# Editing a nanobody against L-dopachrome isomerase

A phenylalanine sits among lysines on a helical stretch of L-dopachrome isomerase from Lingula unguis. This stretch and the loop after it form the site for a nanobody. All structures and binding outcomes here are computed, and none comes from an assay.

Target: MPLCRLETNLSKEQIPEDFLIKLTEKLAEIMNRPQDQFFVVMQPNMTIYHDFKQLPSVILTIKAAERFNPDNNKKYFPEIVKLFLSQLKVEPEKLVILFEDVSPDFVGTGEGLMSQTM

Starting nanobody: QVQLVETGGGLVQPGGSLKLSCAASGSTSRIVMMGWYRQAPGKQRELVATMLSGGSTYSEDSVKGRFTISRDNAKNTVYLQMNSLKPEDTAVYYCNAATFDGDFKEYWGQGTQVTVSS

Backbone model:
């Protein structure tokens, strides 16, 4: 189950209403995971400070089991960048993407640990 | 406002090599990614290789190790070096570029035919 956190200083009005759907669809496609496994949290209206400025910025953190390694990350990265640049008014250098590999033994739901329910 | 011209296609024997070129002209200063796609008859257009403005590259698994994307920034040109060509590589190869200057815009070349046949 991928966990996605989108942190941005953009307002809700600056984010297309269907953006989280598009993000989920894209991630599910490139990571080969069912869409219903994704938890996506959007945190708009944050204060983000970089280079002594508060220009439009996005920090995307994606945590998932068995998906992130150098070769896969190179495959995912251009697709994610293209999605954000096409949908949001954020300069490429203000879009930060963090991939975090997690063990199936360190993540679960109320139904149990991922390593024990898969 | 970006024009893309592909060259270097042609007929080649299996195991042979070709080098495709894509020259970008017009408003090229805001190009954030360039890449190569291909479309075989009756198939969907698929990504072959891409390069981000910072130099990061990705090549599709079926061509990894055989095809290499590179660029010459002074000429605003990207190349696709295709080695160990197979009949399955037969397709029209399209150059793609994306710009970001407040808005995302995508541009396509007219395509160049690559045919791998004995």

Numbering is sequential along each chain, with no antibody scheme. Edited residues are the binder's, and the residues they touch are the target's. Each mutant is made from the baseline, the best design so far, and its edits are kept only if it replaces that baseline.

## Arg30Gly and Phe100Leu

Arg30 in CDR1 forms a salt bridge with Glu91, while Phe100 in CDR3 rests on Leu85 and the loop from Lys89 to Pro92. How do these edits affect predicted binding?

It decreases, and no reliable pose emerges. Glycine may loosen CDR1 and leucine offers less surface, but their effects cannot be separated here.

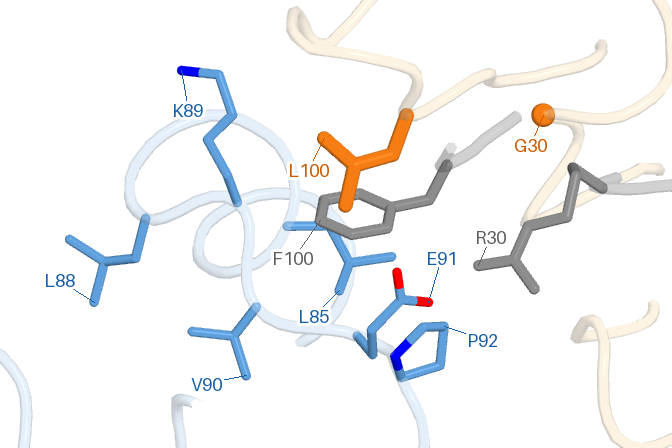
Phe100Leu and Arg30Gly near Leu85 and Glu91, with old side chains gray, new ones orange and target residues blue. In every panel, a dashed line is a polar contact in that particular model; the text counts only contacts that most of the models share.

## Phe100Trp and Phe104Lys

Phe100 covers the target loop, and Phe104, also in CDR3, lies against Lys82, Leu85 and Ser86. If only predicted improvements count, does this mutant qualify?

No, predicted binding falls sharply and the pose is uncertain. Tryptophan may crowd the loop, or lysine may be repelled by Lys82.

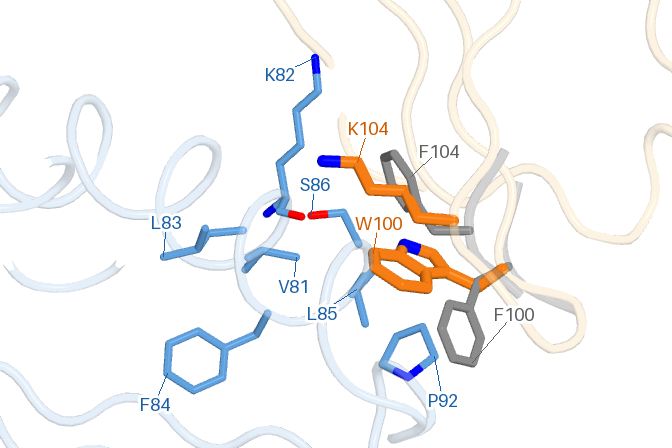
Phe100Trp and Phe104Lys, overlaid on the earlier pose, near Lys82, Leu85 and Pro92.

## Phe100Leu

Phe100 reaches from Leu85 to Pro92. Does leucine leave predicted binding intact?

Yes, essentially untouched. Leucine touches only Glu91 and Pro92, but binder Asp61 gains a salt bridge with Lys75 and binder Glu106 packs against Lys82, perhaps compensating. This implicates Arg30Gly in the first mutant's loss.

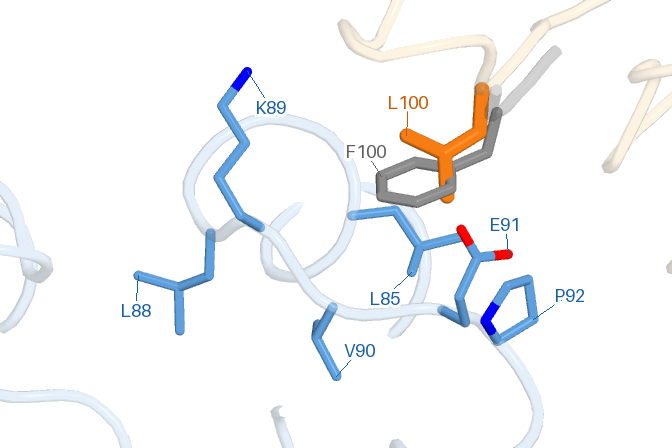
Phe100Leu beside Leu85, Glu91 and Pro92.

## Phe100Arg and Phe104Tyr

Both old rings touch Leu85, with Phe100 extending over the loop and Phe104 along the helix. Does predicted binding go down?

No, it stays level. Arg100 hydrogen-bonds to the backbone of Leu85, Leu88 and Val90 and lies against Lys89 and Glu91. Tyr104 keeps Leu85 and Ser86 but misses Lys82. Polar gains may offset lost packing.

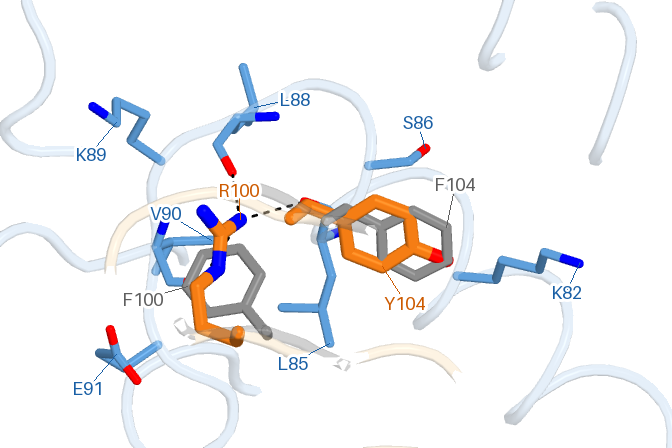
Phe100Arg and Phe104Tyr near Leu85, Ser86, Leu88 and Val90.

## Phe100Tyr and Phe104Tyr

Each ring flanking Leu85 gains a hydroxyl. Does that weaken or strengthen predicted binding?

It strengthens it greatly, making this the baseline. Tyr100 packs against Leu85 and Val90 through Pro92 and hydrogen-bonds to Val90's backbone. Tyr104 retains the helix contacts, though binder Glu106 loses its salt bridge with Lys82. Only position 100 differs from the previous mutant, so a ring combined with a hydrogen bond probably suits it.

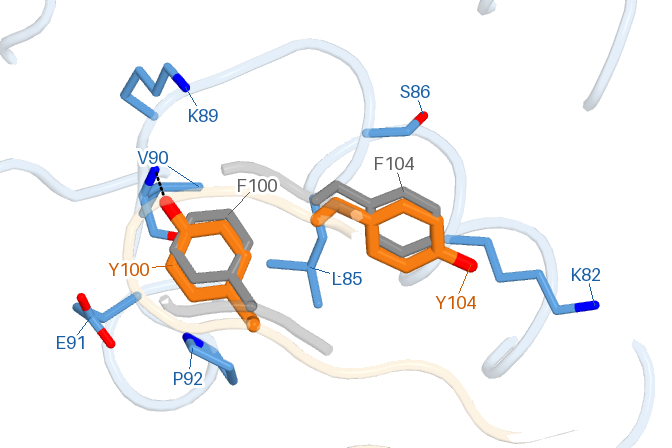
Phe100Tyr and Phe104Tyr against Lys82, Leu85, Val90 and Pro92.

## Thr99Val

Thr99 in CDR3 has no lasting contact with the target. What does valine do to predicted binding?

It increases, and Val99 joins the baseline. Valine makes no lasting contact either, so contacts do not explain the gain.

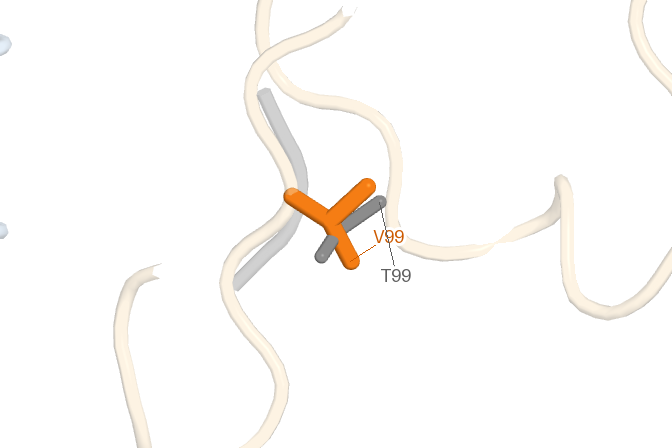
Thr99Val, with no target residue near enough to draw.

## Arg30Leu and Leu52Tyr

Arg30 pairs with Glu91, and Leu52 in CDR2 sits on Phe77 and Pro78. Does this mutant qualify as a predicted improvement?

No, predicted binding drops steeply, with no dependable pose. Leucine removes a charge, and tyrosine may be too bulky beside Phe77.

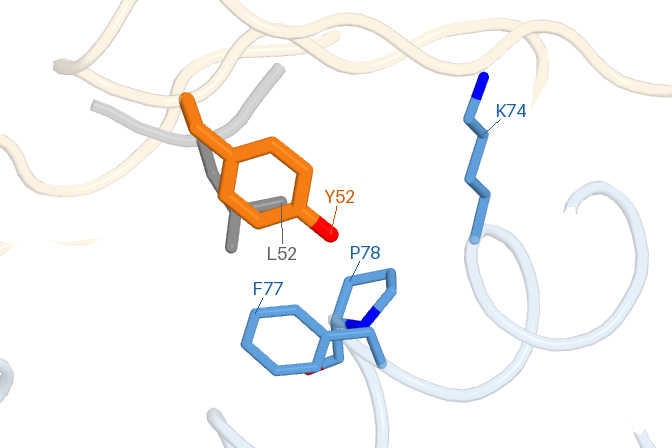
Leu52Tyr near Phe77 and Pro78.

## Met33Ile and Tyr100Trp

Met33 in CDR1 contacts Pro78, Val81 and Lys82, while Tyr100 hydrogen-bonds to Val90's backbone. Is predicted binding preserved?

No, it is impaired. Ile33 keeps the same partners, and Trp100 covers the loop but lacks the hydrogen bond. That loss is a plausible cause, though isoleucine's branching could also matter.

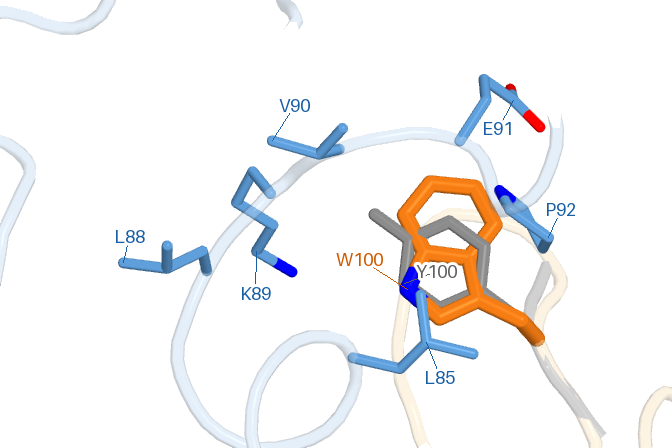
Tyr100Trp beside Leu85, Val90 and Pro92.

## Leu52Tyr and Tyr104Trp

Leu52 touches Phe77 and Pro78, and Tyr104 touches Lys82, Leu85 and Ser86. Does modelled binding fall?

Yes, a long way, and the binder cannot be placed with confidence. Both edits add bulk against the helix, so crowding is a possible cause.

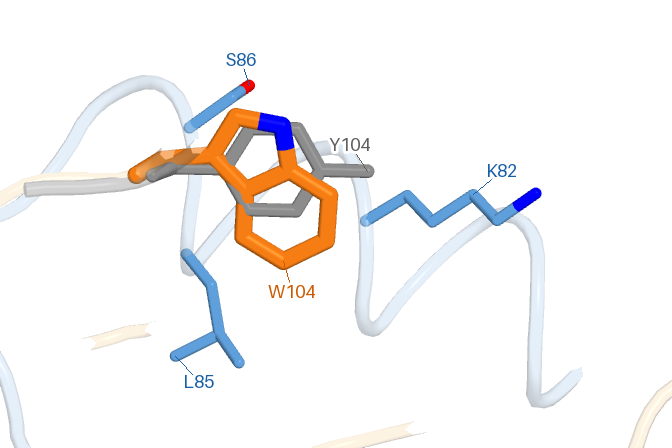
Tyr104Trp near Lys82, Leu85 and Ser86.

## Arg30Lys

Arg30 forms a salt bridge with Glu91. Is predicted binding weaker or stronger with lysine?

Neither, it holds steady. Lys30 finds no lasting partner, and binder Val32 loses Pro92. The salt bridge itself therefore seems dispensable.

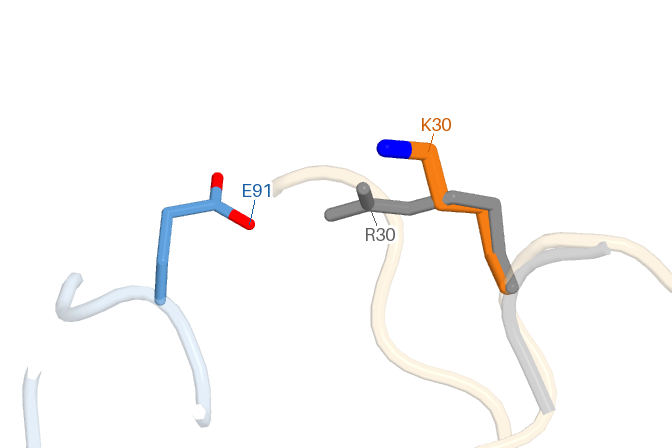
Arg30Lys beside Glu91.

## Thr50Met and Tyr58Glu

In CDR2, Thr50 grazes Pro78, while Tyr58 lies against Lys74 and Lys75. What is the impact on predicted binding?

It decreases sharply. Met50 packs against Pro78, but Glu58 only brushes Lys74. In the binder's framework, Tyr37 gains packing and a hydrogen bond with Glu79, and Leu47 meets Lys75. The lysines' hydrocarbon stems may prefer a ring to an opposite charge, though methionine could share the blame.

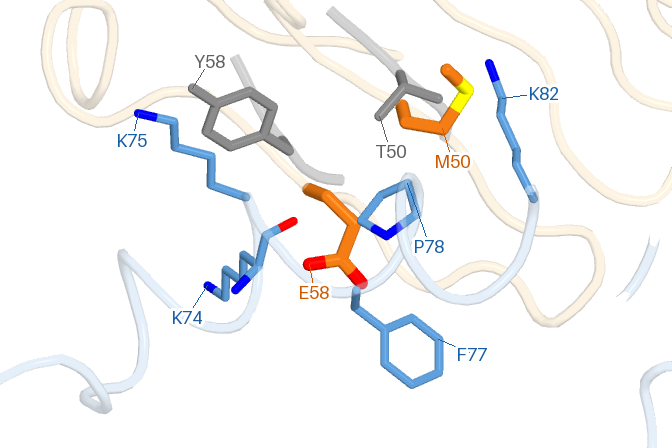
Tyr58Glu and Thr50Met near Lys74, Lys75 and Pro78.

## Leu52Arg and Tyr58Ser

Leu52 covers Phe77 and Pro78, next to Tyr58 on Lys74 and Lys75. Do these edits earn a place by improving predicted binding?

No, it falls heavily, leaving the pose unresolved. A charge on the nonpolar patch and the loss of a ring could both hurt.

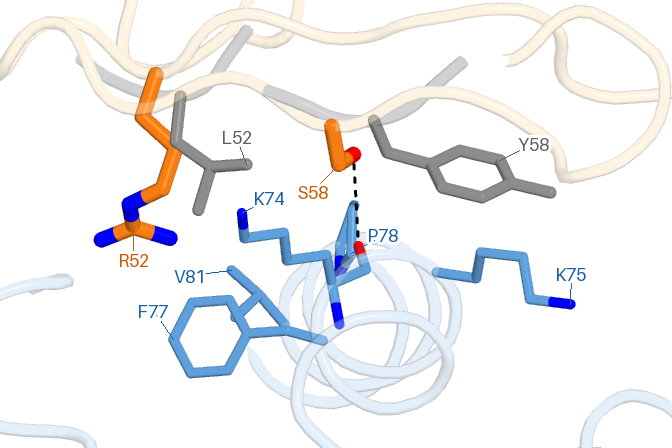
Tyr58Ser and Leu52Arg near Lys74, Lys75, Phe77 and Pro78.

## Arg30His and Tyr104Asn

Arg30 reaches Glu91, and Tyr104 spans Lys82, Leu85 and Ser86. Does computed binding stay intact?

No, it suffers greatly. Neither new residue holds a contact, and the pose shifts. Binder Val32 leaves Pro92 and Met33 leaves Pro78 and Val81, while framework Tyr37 and Leu47 pick up Glu79 and Pro78, respectively. The ring at 104 may have helped fix the orientation.

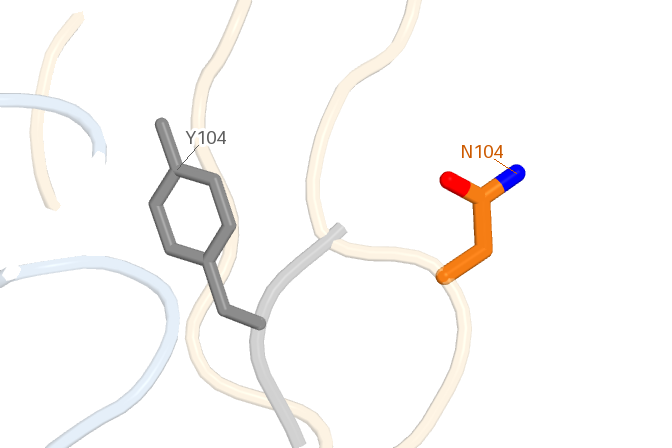
Tyr104Asn, with the old binder overlaid on the new pose and no target residue near enough to draw.

## Thr57Val and Tyr100Arg

Thr57 in CDR2 just brushes Lys74, and Tyr100 packs and hydrogen-bonds at the loop. Does predicted binding go down?

Yes, steeply, with no trustworthy pose. Tyrosine already outperformed arginine at 100, so losing that ring is the likelier cause, although Thr57Val is untested alone.

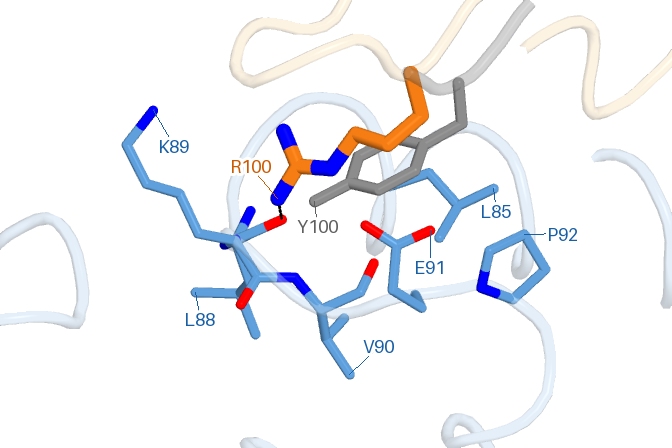
Tyr100Arg near Leu85, Val90 and Glu91.

## Tyr58Asp and Tyr100Phe

Tyr58 rests on Lys74 and Lys75, and Tyr100 bonds to Val90's backbone. Do these edits weaken or strengthen modelled binding?

They weaken it greatly. Asp58 still touches both lysines, and Phe100 covers the loop without the hydrogen bond. Binder Asp61 pairs with Lys75, while binder Tyr104 loses Lys82. The smaller surface at 58 and the missing hydroxyl at 100 may both contribute.

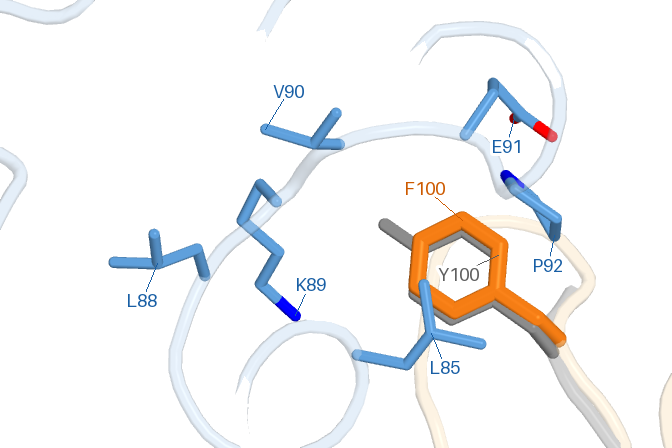
Tyr100Phe beside Leu85, Val90 and Pro92.

## Tyr58Arg and Tyr104Thr

Tyr58 packs against Lys74 and Lys75, and Tyr104 against Lys82, Leu85 and Ser86. How does predicted binding respond?

It decreases sharply, and the pose is uncertain. Arginine may repel the lysines, and threonine is probably too short to replace a ring.

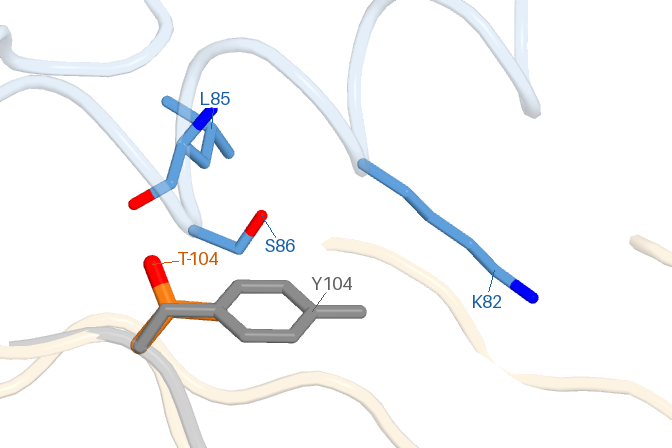
Tyr104Thr, overlaid on the earlier pose, near Lys82, Leu85 and Ser86.

## Thr50Ile and Leu52Met

Thr50 grazes Pro78, and Leu52 touches Phe77 and Pro78. Does this mutant qualify as a predicted gain?

It does, and both edits enter the baseline. Ile50 packs against Pro78, while Met52 keeps leucine's partners and adds Val81. Together they probably cover this nonpolar patch more fully.

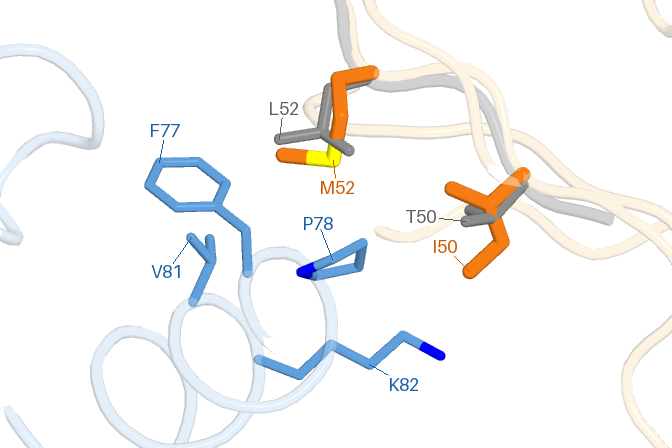
Leu52Met and Thr50Ile against Phe77, Pro78 and Val81.

## Val32Ala and Glu106Gln

Val32 in CDR1 touches Leu85, and Glu106 in CDR3 makes only glancing contact with Lys82. Is predicted binding left intact?

No, it is greatly impaired, and no convincing pose forms. Alanine may leave a gap beside Leu85, and glutamine removes a charge that complements the lysine-rich site.

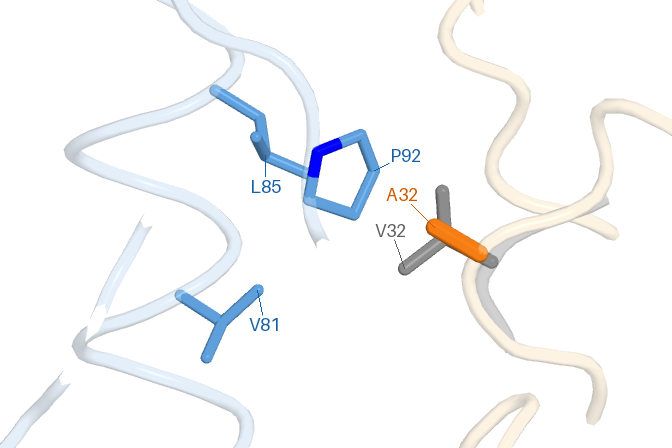
Val32Ala near Val81, Leu85 and Pro92.

## Asp103Tyr

Asp103 in CDR3 forms a salt bridge with Lys89. Does predicted binding drop?

No, it stays level, so Asp103 remains. Tyr103 only skims Lys89, suggesting that this salt bridge adds little.

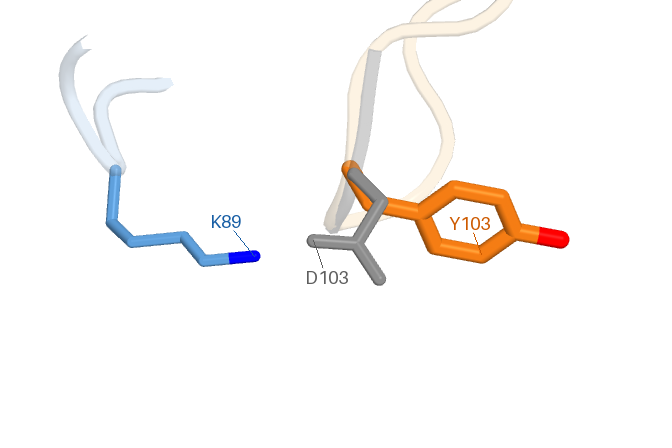
Asp103Tyr beside Lys89.

## What this target wants

The best design carries Thr50Ile, Leu52Met, Thr99Val, Phe100Tyr and Phe104Tyr. It has a confidently modelled interface and is predicted to bind far better than the start.

Final nanobody: QVQLVETGGGLVQPGGSLKLSCAASGSTSRIVMMGWYRQAPGKQRELVAIMMSGGSTYSEDSVKGRFTISRDNAKNTVYLQMNSLKPEDTAVYYCNAAVYDGDYKEYWGQGTQVTVSS

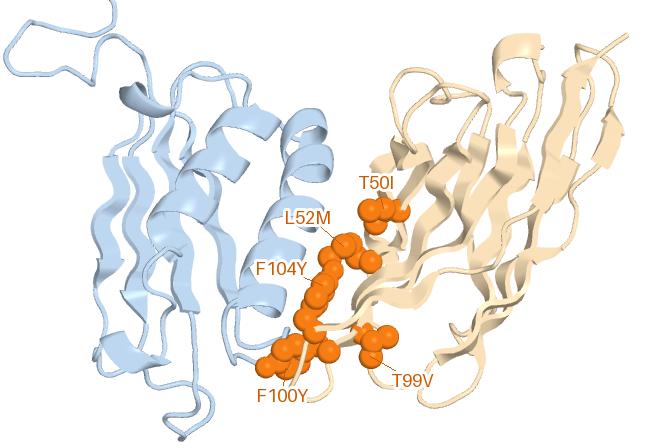
The final complex, with the target pale blue, the binder pale orange and the changed side chains as orange spheres.

The predictions favor tyrosine at binder position 100, combining packing with a hydrogen bond to target Val90's backbone. They favor tyrosine rings at 104, over target Lys82, Leu85 and Ser86, and at 58, over target Lys74 and Lys75. Binder Ile50 and Met52, with Val32 and Met33, supply medium-sized nonpolar side chains for the strip from target Phe77 to Leu85. Binder Val99 helps without steady contact.

The salt bridges to target Glu91 and Lys89 each seem expendable, though only lysine proves a tolerated replacement for binder Arg30. The predictions argue against charged or small residues at 58 and 104, tyrosine or arginine at 52, and tryptophan at 100 or 104, with the caution that all these appear only in paired edits.